# Antibody replacements against a DUF5615 domain-containing protein

The target was a DUF5615 domain-containing protein from Planctomycetaceae.

Target sequence: MKWLVDAQLPKRLSERLNELGQDSIHTLELPEANRTTDDQISQIADGQNRAVVSKDSDFLDSHLVTGSPKQFLWVKTGNLSNNALLTLFENKLIELESAFQQVDCVELTQADLILHQ

Starting antibody Fv, numbered sequentially along each chain: VH: DVQLQESGPSLVKPSQTLSLTCSVTGDSVSRRSWSWIRKFPGNRLEYMGYVGREGGTGYNPSLKSRISITRDTSKNQYYLDLNSVTTEDTATYYCANSSLSYWGQGTLVTVSA VL: DIVLTQSPATLSVTPGNSVSLSCRASQSVDVDLHWYQQKSHESPRLLIKAANERMSGIPSRFSGSGSGTDFTLSINSVETEDFGMYFCQQDYTQISTFGGGTKLEIK

Co-folded model of the target and the binder:
């Protein structure tokens, strides 16, 4: 699956997703890097058919109001260490891919995936 | 196997531009982010910057507007340009992948009149 | 800028003894702290990523620990091939930084 990881999440998450056979880019790889706005992130992601990955609920609001980003993974894991976060994504990756075949917005908690219609 | 190899001049005069090439084999330059690092005399390492998959760059503030990192995906290469060099830019220059797990051999560049 | 301070600057050890190398960050880097070995005339070699994840092919006598600001590289029963420079590196920030290094030398 194709991902665009927001700058508030670690660059190592994007690198781990690529090691696992995914196609992930991190916001720091974009021309404006950490100055890239939420609108720019959504436009790039939609233009490249990527799900936006972020802790920021503003993307959920934009998805619901404007339809952009077209696909959103809302990370609600709380304060995990980077290693714990990466392990969680590794363990949930197959389920995440399956969820995005059914819905365009998925919420990830430490325990569960929540599919949003 | 990913392999990286630096090439370019070993001697550059002060005020000139230092230009280096990194040739990448075993991976596509377009699929990853790539970095330049240098090691000064006295064993001090400095991360210089990167070029990302979408052409975005990040540069060490100590290098300001003197540095440019670019790529040519058709040649599977990426480049370092460092403008207005001084003798303090004498170092061994390395190219590496973004996680710094694969490094080139390094190339010594001396800046001297 | 996140400053990484390595200590000691030089560590003399008899082969067979164990050592610990320290890296302290000026700010928390979570676990985004990595350890490299560099021998004379070689490129740096990644030993430990993310504070404690030993890279494939690295001997088990190398281990890493720590989080936040205080990190340790441990080498149990140092072998003659282990002598050289050791660097820590953080990539928690957009622009990575390196420690000043610890030279491990034969006593």
């Amino acid at each position: 699956m194709k991902w665009l990881v927001d700058a508030q999440l670690p660059k190592r998450l994007s690198e781990r997703l690529n090691e696992l056979g995914q196609d992930s880019i991190h916001t720091l790889e974009l021309p404006e890097a950490n100055r890239t706005t939420d609108d720019q992130i959504s436009q790039i992601a939609d233009g490249q058919n990527r799900a936006v990955v972020s802790k920021d609920s503003d993307f959920l609001d934009s998805h619901l109001v404007t339809g952009s980003p077209k696909q959103f993974l809302w990370v609600k894991t709380g304060n995990l260490s980077n290693n714990a976060l990466l392990t969680l994504f590794e363990n949930k990756l197959i389920e995440l891919e399956s969820a995005f075949q059914q819905v365009d917005c998925v919420e990830l908690t430490q325990a569960d995936l929540i599919l949003h219609q | 196997d990913v392999q990286l190899q630096e090439s370019g001049p070993s001697l550059v005069k002060p005020s000139q531009t230092l230009s280096l090439t990194c040739s990448v084999t075993g991976d596509s330059v377009s699929r990853r982010s790539w970095s330049w690092i240098r090691k000064f005399p006295g064993n001090r390492l400095e991360y210089m910057g990167y070029v990302g998959r979408e052409g975005g760059t990040g540069y060490n503030p100590s290098l300001k507007s003197r540095i440019s990192i670019t790529r040519d995906t058709s040649k599977n290469q990426y480049y370092l340009d460092l403008n207005s060099v001084t003798t303090e830019d004498t170092a061994t220059y390395y190219c590496a992948n973004s996680s710094l797990s694969y490094w080139g051999q390094g190339t010594l560049v001396t800046v001297s009149a | 800028d996140i400053v990484l301070t390595q200590s000691p600057a030089t560590l003399s050890v008899t082969p067979g003894n164990s050592v610990s190398l320290s890296c302290r960050a000026s700010q928390s880097v979570d676990v985004d702290l990595h350890w490299y070995q560099q021998k004379s005339h070689e490129s740096p070699r990644l030993l430990i990523k993310a504070a404690n994840e030993r890279m494939s092919g690295i001997p088990s006598r190398f281990s890493g620990s720590g989080s936040g600001t205080d990190f340790t590289l441990s080498i149990n029963s140092v072998e003659t091939e282990d002598f050289g420079m050791y660097f820590c590196q953080q990539d928690y920030t957009q622009i990575s930084t390196f420690g000043g290094g610890t030279k491990l030398e034969i006593k």

All structures and outcomes here were predicted by computation rather than measured.

## The light-chain loops and heavy CDR-H2

In the first trial, light Glu53Ser, predicted affinity fell. This CDR-L2 glutamate had formed salt bridges with target Arg12 and Arg16. The variant could not be placed reliably, so its contacts were unknown, but a short, neutral serine could not have supplied the same charge pairing.

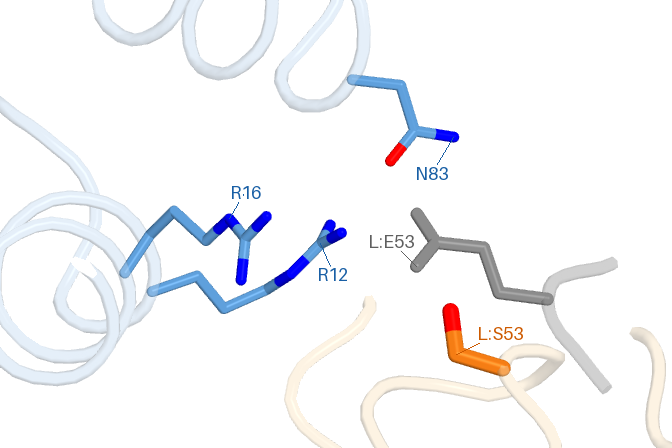
Light Glu53Ser is shown with the old side chain in gray, the new in orange, and target Arg12, Arg16 and Asn83 in blue. Here and below, any dashes link polar atoms that lie close in one sampled model; only those that persist from model to model count as bonds in the text.

Heavy Glu54Thr + light Asp32Lys ranked far worse than the starting design. Heavy Glu54 had rested against target Leu30, while light Asp32 had made a salt bridge to target Arg12 and a hydrogen bond to Asn82. No dependable complex emerged. Repulsion between lysine and arginine was a plausible cause, although the two replacements were not separated.

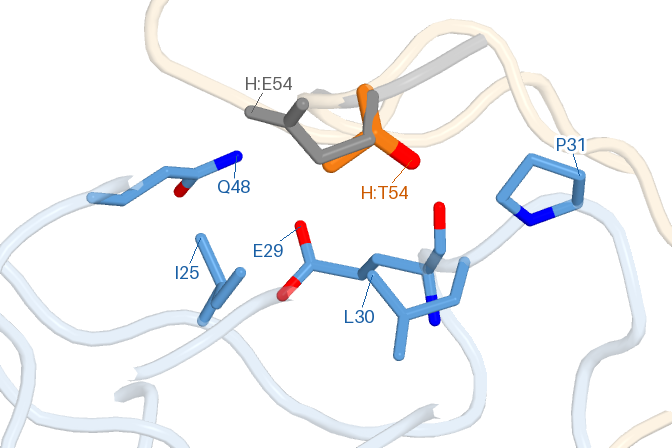
Heavy Glu54Thr is overlaid on the earlier pose, near target Ile25, Glu29 and Leu30.

Light Glu53His underperformed in silico. As with serine, the salt-bridging carboxylate was gone and the binding arrangement was uncertain. Histidine is larger than serine but mostly neutral, so the two trials together suggested that the target arginines favored a negative charge here.

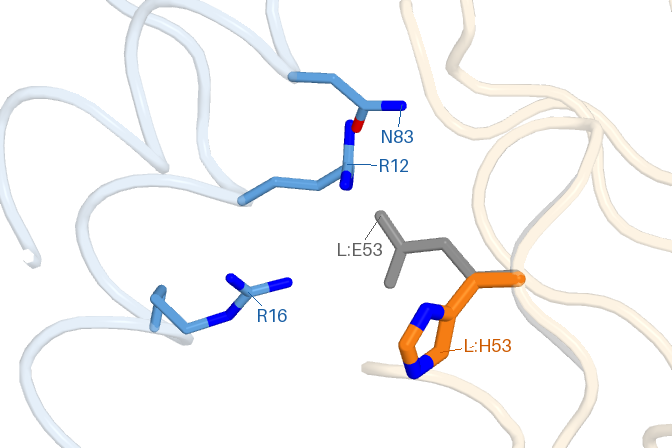
Light Glu53His is laid onto the earlier pose beside target Arg12, Arg16 and Asn83.

Light Asp30Ser + light Lys49Val was expected to reduce affinity. Light Asp30 had hydrogen-bonded to the backbone of target Asn82, and the framework lysine had sat near the like-charged target Arg16. Any relief from that repulsion was apparently outweighed, but without a trustworthy structure or single replacements, the loss could not be assigned.

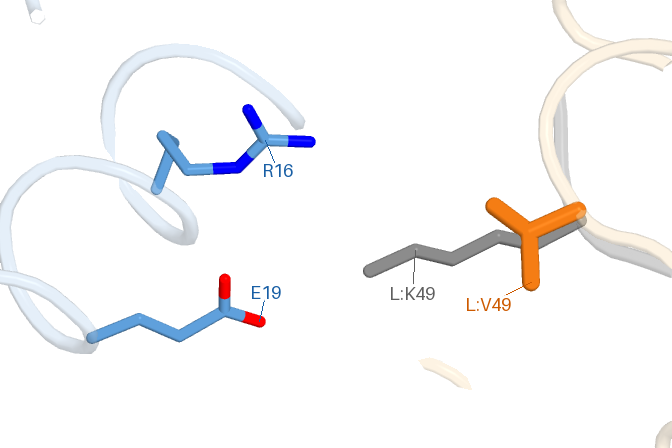
Light Lys49Val is overlaid on the earlier pose with target Arg16 and Glu19.

With heavy Tyr50His, predicted affinity fell sharply. The tyrosine had hydrogen-bonded to the backbone of target Leu28. Histidine can also donate a hydrogen bond, but its shorter reach may have prevented this one; the modelled complex was too uncertain to tell.

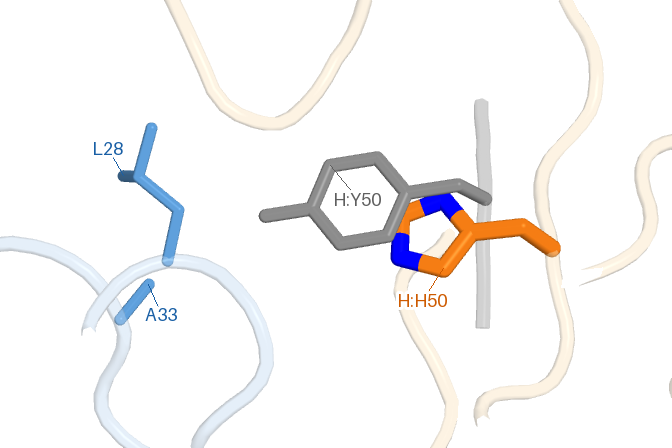
Heavy Tyr50His is shown with target Leu28 and Ala33.

## Light CDR-L2 and heavy CDR-H3

Light Ala50Gly ranked far better and replaced the starting design as the running best. Alanine had only grazed target Arg12, whereas glycine made a backbone hydrogen bond to target Asn83. Elsewhere, light Asp30 gained packing and a hydrogen bond with target Asn82, and the backbone of heavy Arg53 gained a hydrogen bond to target Glu29. Removing a methyl group may have given the loop room or flexibility to settle closer, showing how a smaller residue can add contacts.

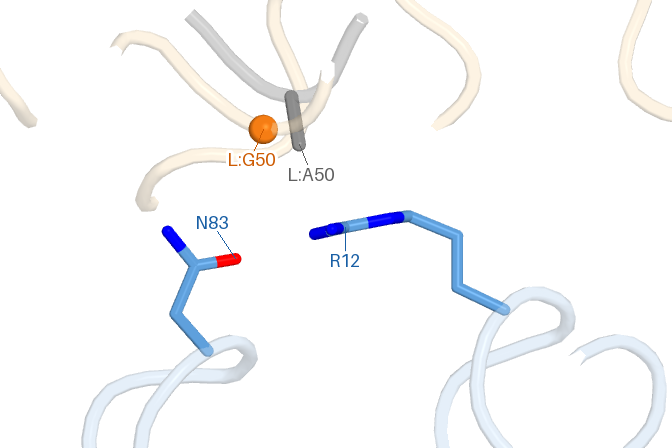
Light Ala50Gly is shown with target Arg12 and Asn83.

Heavy Ser99Asn + light Gly50Arg greatly underperformed the new running best in silico. The serine had lightly touched target Glu15, and the glycine had bonded to target Asn83. The variant had no well-defined placement. A bulky cation near target Arg12 and Arg16 could have caused crowding and repulsion, though the asparagine may also have contributed.

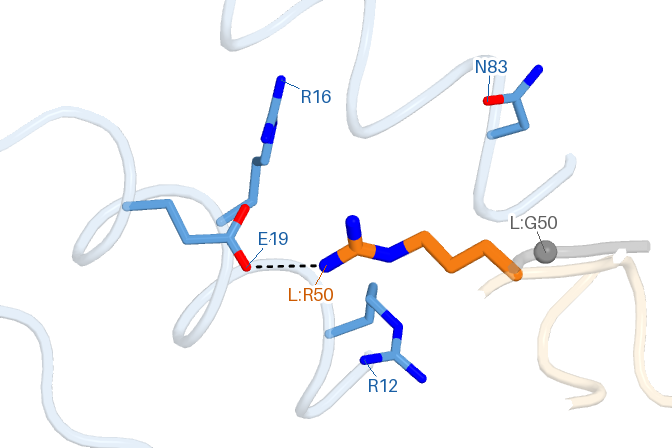
Light Gly50Arg appears among target Arg12, Arg16, Glu19 and Asn83.

Heavy Ser99Arg was expected to reduce affinity greatly. Serine's marginal contact with target Glu15 did little to explain this, and the new contacts could not be established. Arginine might seem suited to a nearby glutamate, but opposite charges help only if the side chain fits, and space may have been lacking.

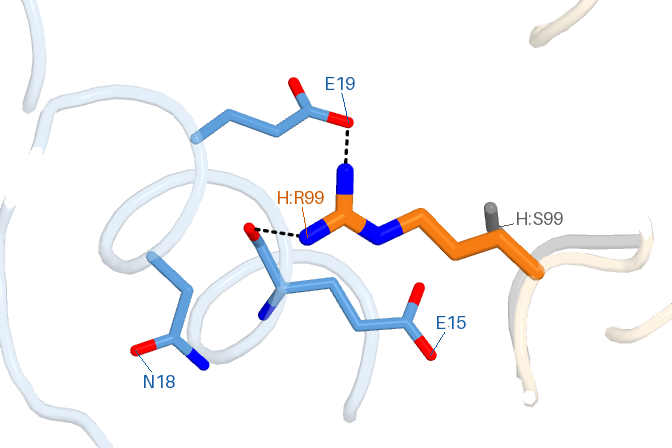
Heavy Ser99Arg appears with target Glu15, Asn18 and Glu19.

## Heavy CDR-H2 along the target's leucines

Heavy Tyr50Thr + heavy Gly55Leu ranked far worse. In the running best, the tyrosine both lay against target Leu28 and hydrogen-bonded to its backbone, while the glycine just brushed target Glu29. No reliable arrangement was found for the variant. Threonine probably lacked tyrosine's reach, consistent with the histidine trial, but leucine could also have distorted the loop.

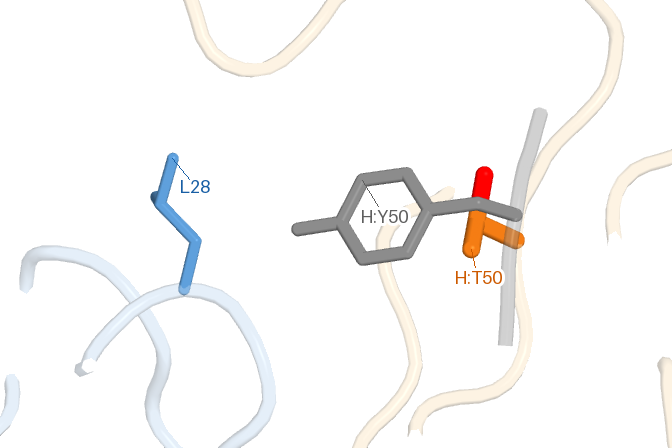
Heavy Tyr50Thr is shown beside target Leu28.

Predicted affinity fell steeply with heavy Gly52Asp + heavy Glu54Asp. The glycine had scarcely met target Glu29. Heavy Glu54 had contacted target Ile25 and Leu30, hydrogen-bonded to Gln48 and paired backbone to backbone with Glu29. The new geometry was unresolved, so either an added acid near target Glu29 or a shortened side chain at heavy position 54 could have been responsible.

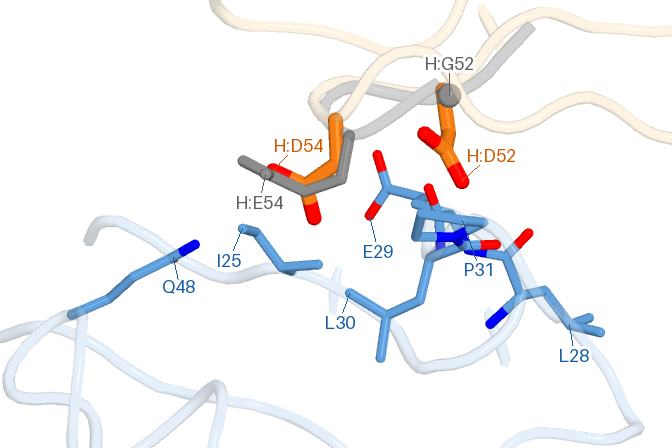
Heavy Gly52Asp + heavy Glu54Asp is overlaid on the earlier pose, near target Ile25, Glu29, Leu30 and Gln48.

## Light CDR-L1 beside target Arg12

Light Asp32Thr underperformed by a wide margin in silico. Aspartate had nestled against target Arg12 and Asn82, forming a salt bridge with the first and a hydrogen bond with the second. Threonine's contacts were undetermined, but its neutral hydroxyl was apparently a poor substitute for the carboxylate.

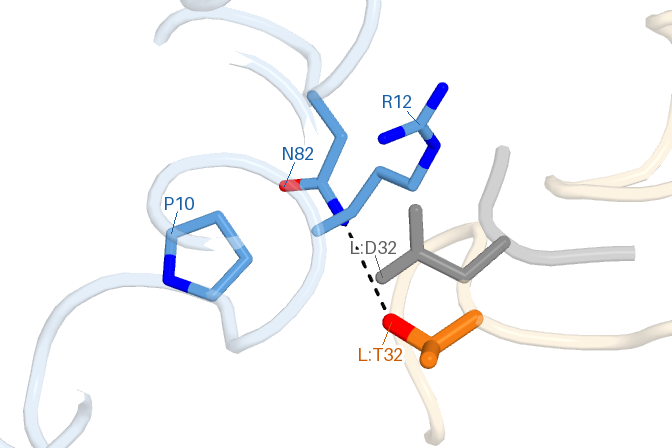
Light Asp32Thr is shown with target Pro10, Arg12 and Asn82.

Light Asp32Gly ranked far worse. Glycine left no side chain to engage target Arg12 or Asn82, and no convincing complex was obtained. Together with the threonine result, this suggested that losing the aspartate was costly even without the charge reversal tried earlier.

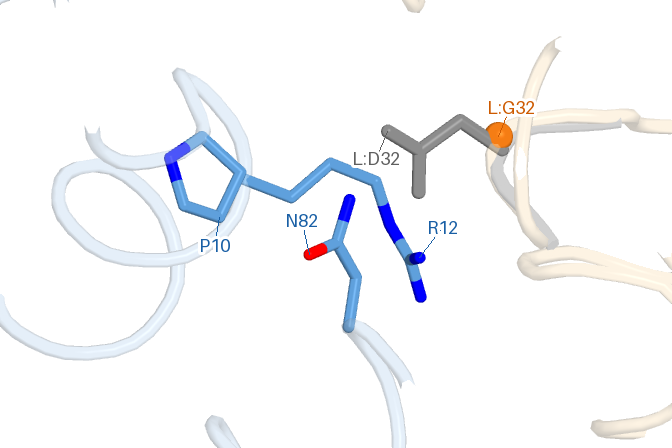
Light Asp32Gly is laid onto the earlier pose with target Pro10, Arg12 and Asn82.

## The turn of heavy CDR-H2

Heavy Gly56Val was expected to reduce affinity severely. The glycine had shared a main-chain hydrogen bond with target Glu29, whereas the valine variant could not be positioned with confidence. Glycine permits backbone angles that branched residues resist, so valine may have disturbed the turn supporting that bond.

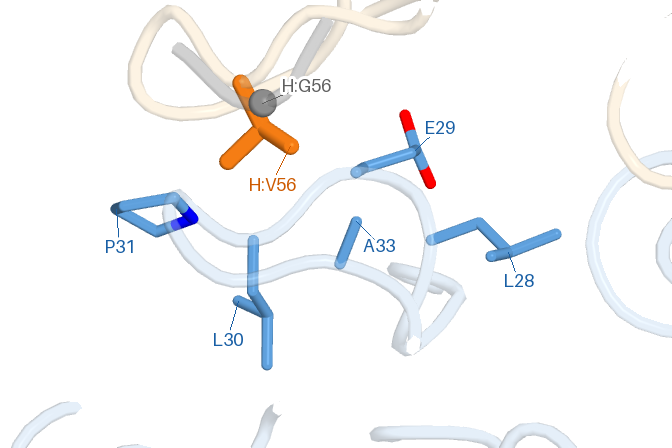
Heavy Gly56Val is overlaid on the earlier pose, near target Leu28, Glu29 and Pro31.

With heavy Glu54Met + heavy Thr57Ile, predicted affinity rose, and both replacements joined the running best. Methionine lost the hydrogen bond to target Gln48 but kept the backbone bond to Glu29 and extended the packing from Ile25 and Leu30 to Pro31 and Ile44. A flexible, nonpolar side chain plausibly suited this hydrophobic patch better than an acid. Heavy Thr57 had made no consistent contact, and isoleucine only skimmed target Ala33. The contacts pointed toward methionine, but no trial isolated its effect.

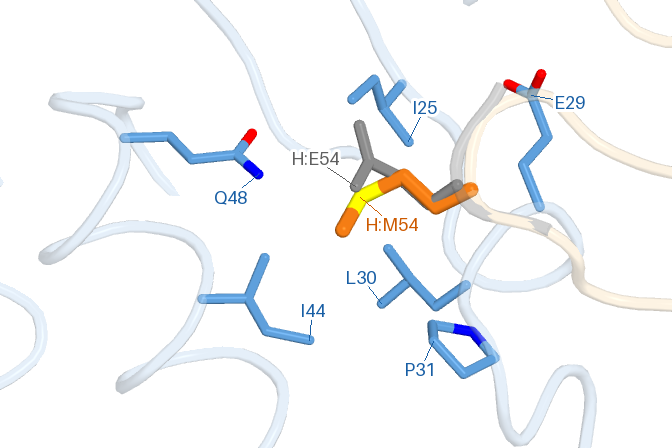
Heavy Glu54Met is shown with target Ile25, Glu29, Leu30, Pro31, Ile44 and Gln48.

Heavy Ile57Leu ranked about the same and was not kept. Both isomers made only glancing contact with target Ala33, which probably explained the tolerance. Hydrogen bonds from the heavy Arg53 backbone to target Glu29 and from heavy Ser98 to target Glu15 disappeared without evident cost.

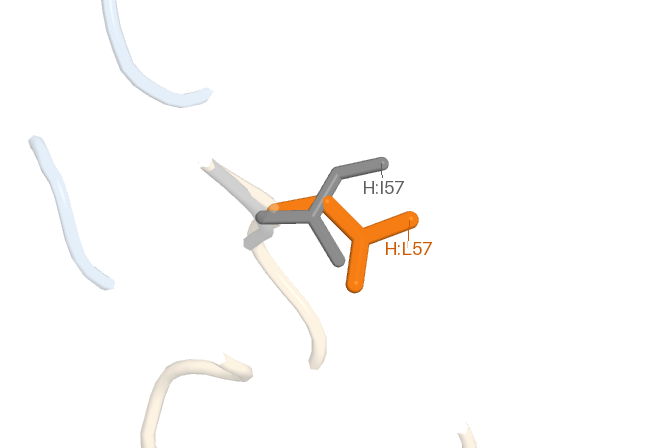
Heavy Ile57Leu is shown with no target residue close enough to draw.

For heavy Tyr50Asp, predicted affinity fell a long way. The replacement removed the ring that had leaned on target Leu28 and the hydroxyl that had reached its backbone, leaving the binding mode unclear. Like histidine and threonine, aspartate was probably too short to fill both roles.

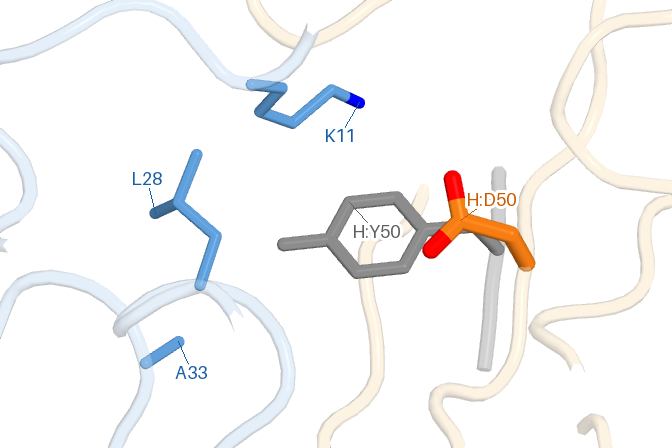
Heavy Tyr50Asp appears with target Lys11, Leu28 and Ala33.

## Light CDR-L1 beside target Asn83

Light Val31Asp outperformed the running best in silico and was kept. Valine had sat against target Asn82 and Asn83. Aspartate still contacted target Asn83 and added hydrogen bonds to its side chain, its backbone and Ser81. This polar patch offered hydrogen-bond donors, which likely suited a carboxylate better than valine's methyl groups. The gain came despite losing the same two heavy-chain hydrogen bonds as in heavy Ile57Leu, along with light His34's packing against target Arg12.

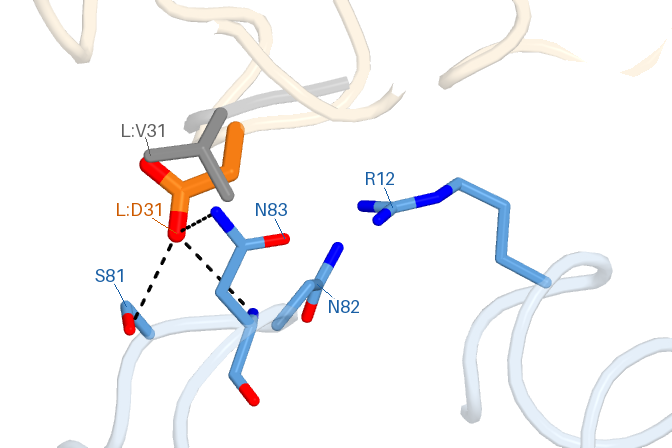
Light Val31Asp is shown with target Arg12, Ser81, Asn82 and Asn83.

## The whole interface

The best design overall carried heavy Glu54Met + heavy Thr57Ile + light Val31Asp + light Ala50Gly. It ranked far better than the start, with a confidently predicted interface.

Final sequence: VH: DVQLQESGPSLVKPSQTLSLTCSVTGDSVSRRSWSWIRKFPGNRLEYMGYVGRMGGIGYNPSLKSRISITRDTSKNQYYLDLNSVTTEDTATYYCANSSLSYWGQGTLVTVSA VL: DIVLTQSPATLSVTPGNSVSLSCRASQSVDDDLHWYQQKSHESPRLLIKGANERMSGIPSRFSGSGSGTDFTLSINSVETEDFGMYFCQQDYTQISTFGGGTKLEIK

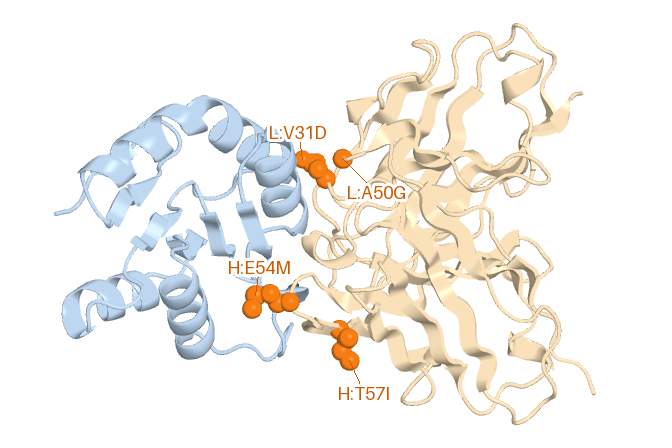
The final complex shows the target in pale blue, the binder in pale orange and the changed side chains as orange spheres.

On the light chain, the predictions favored acids facing the target's arginines: Asp32 at target Arg12 and Glu53 at target Arg16. They also favored hydrogen-bond acceptors along target Ser81 to Asn83, supplied by light Asp31 and Asp30, with glycine at light position 50.

On the heavy chain, they favored the long aromatic Tyr50 at target Leu28 and Gly56 against the backbone of target Glu29. Less certainly, they favored a nonpolar residue at heavy position 54 for the patch around target Leu30. Heavy position 57 accepted isoleucine or leucine.

The changes to avoid, by these predictions, were removing the charge of light Asp32 or Glu53, shortening heavy Tyr50, and adding bulk at heavy Gly56 or Ser99, and probably at light Gly50.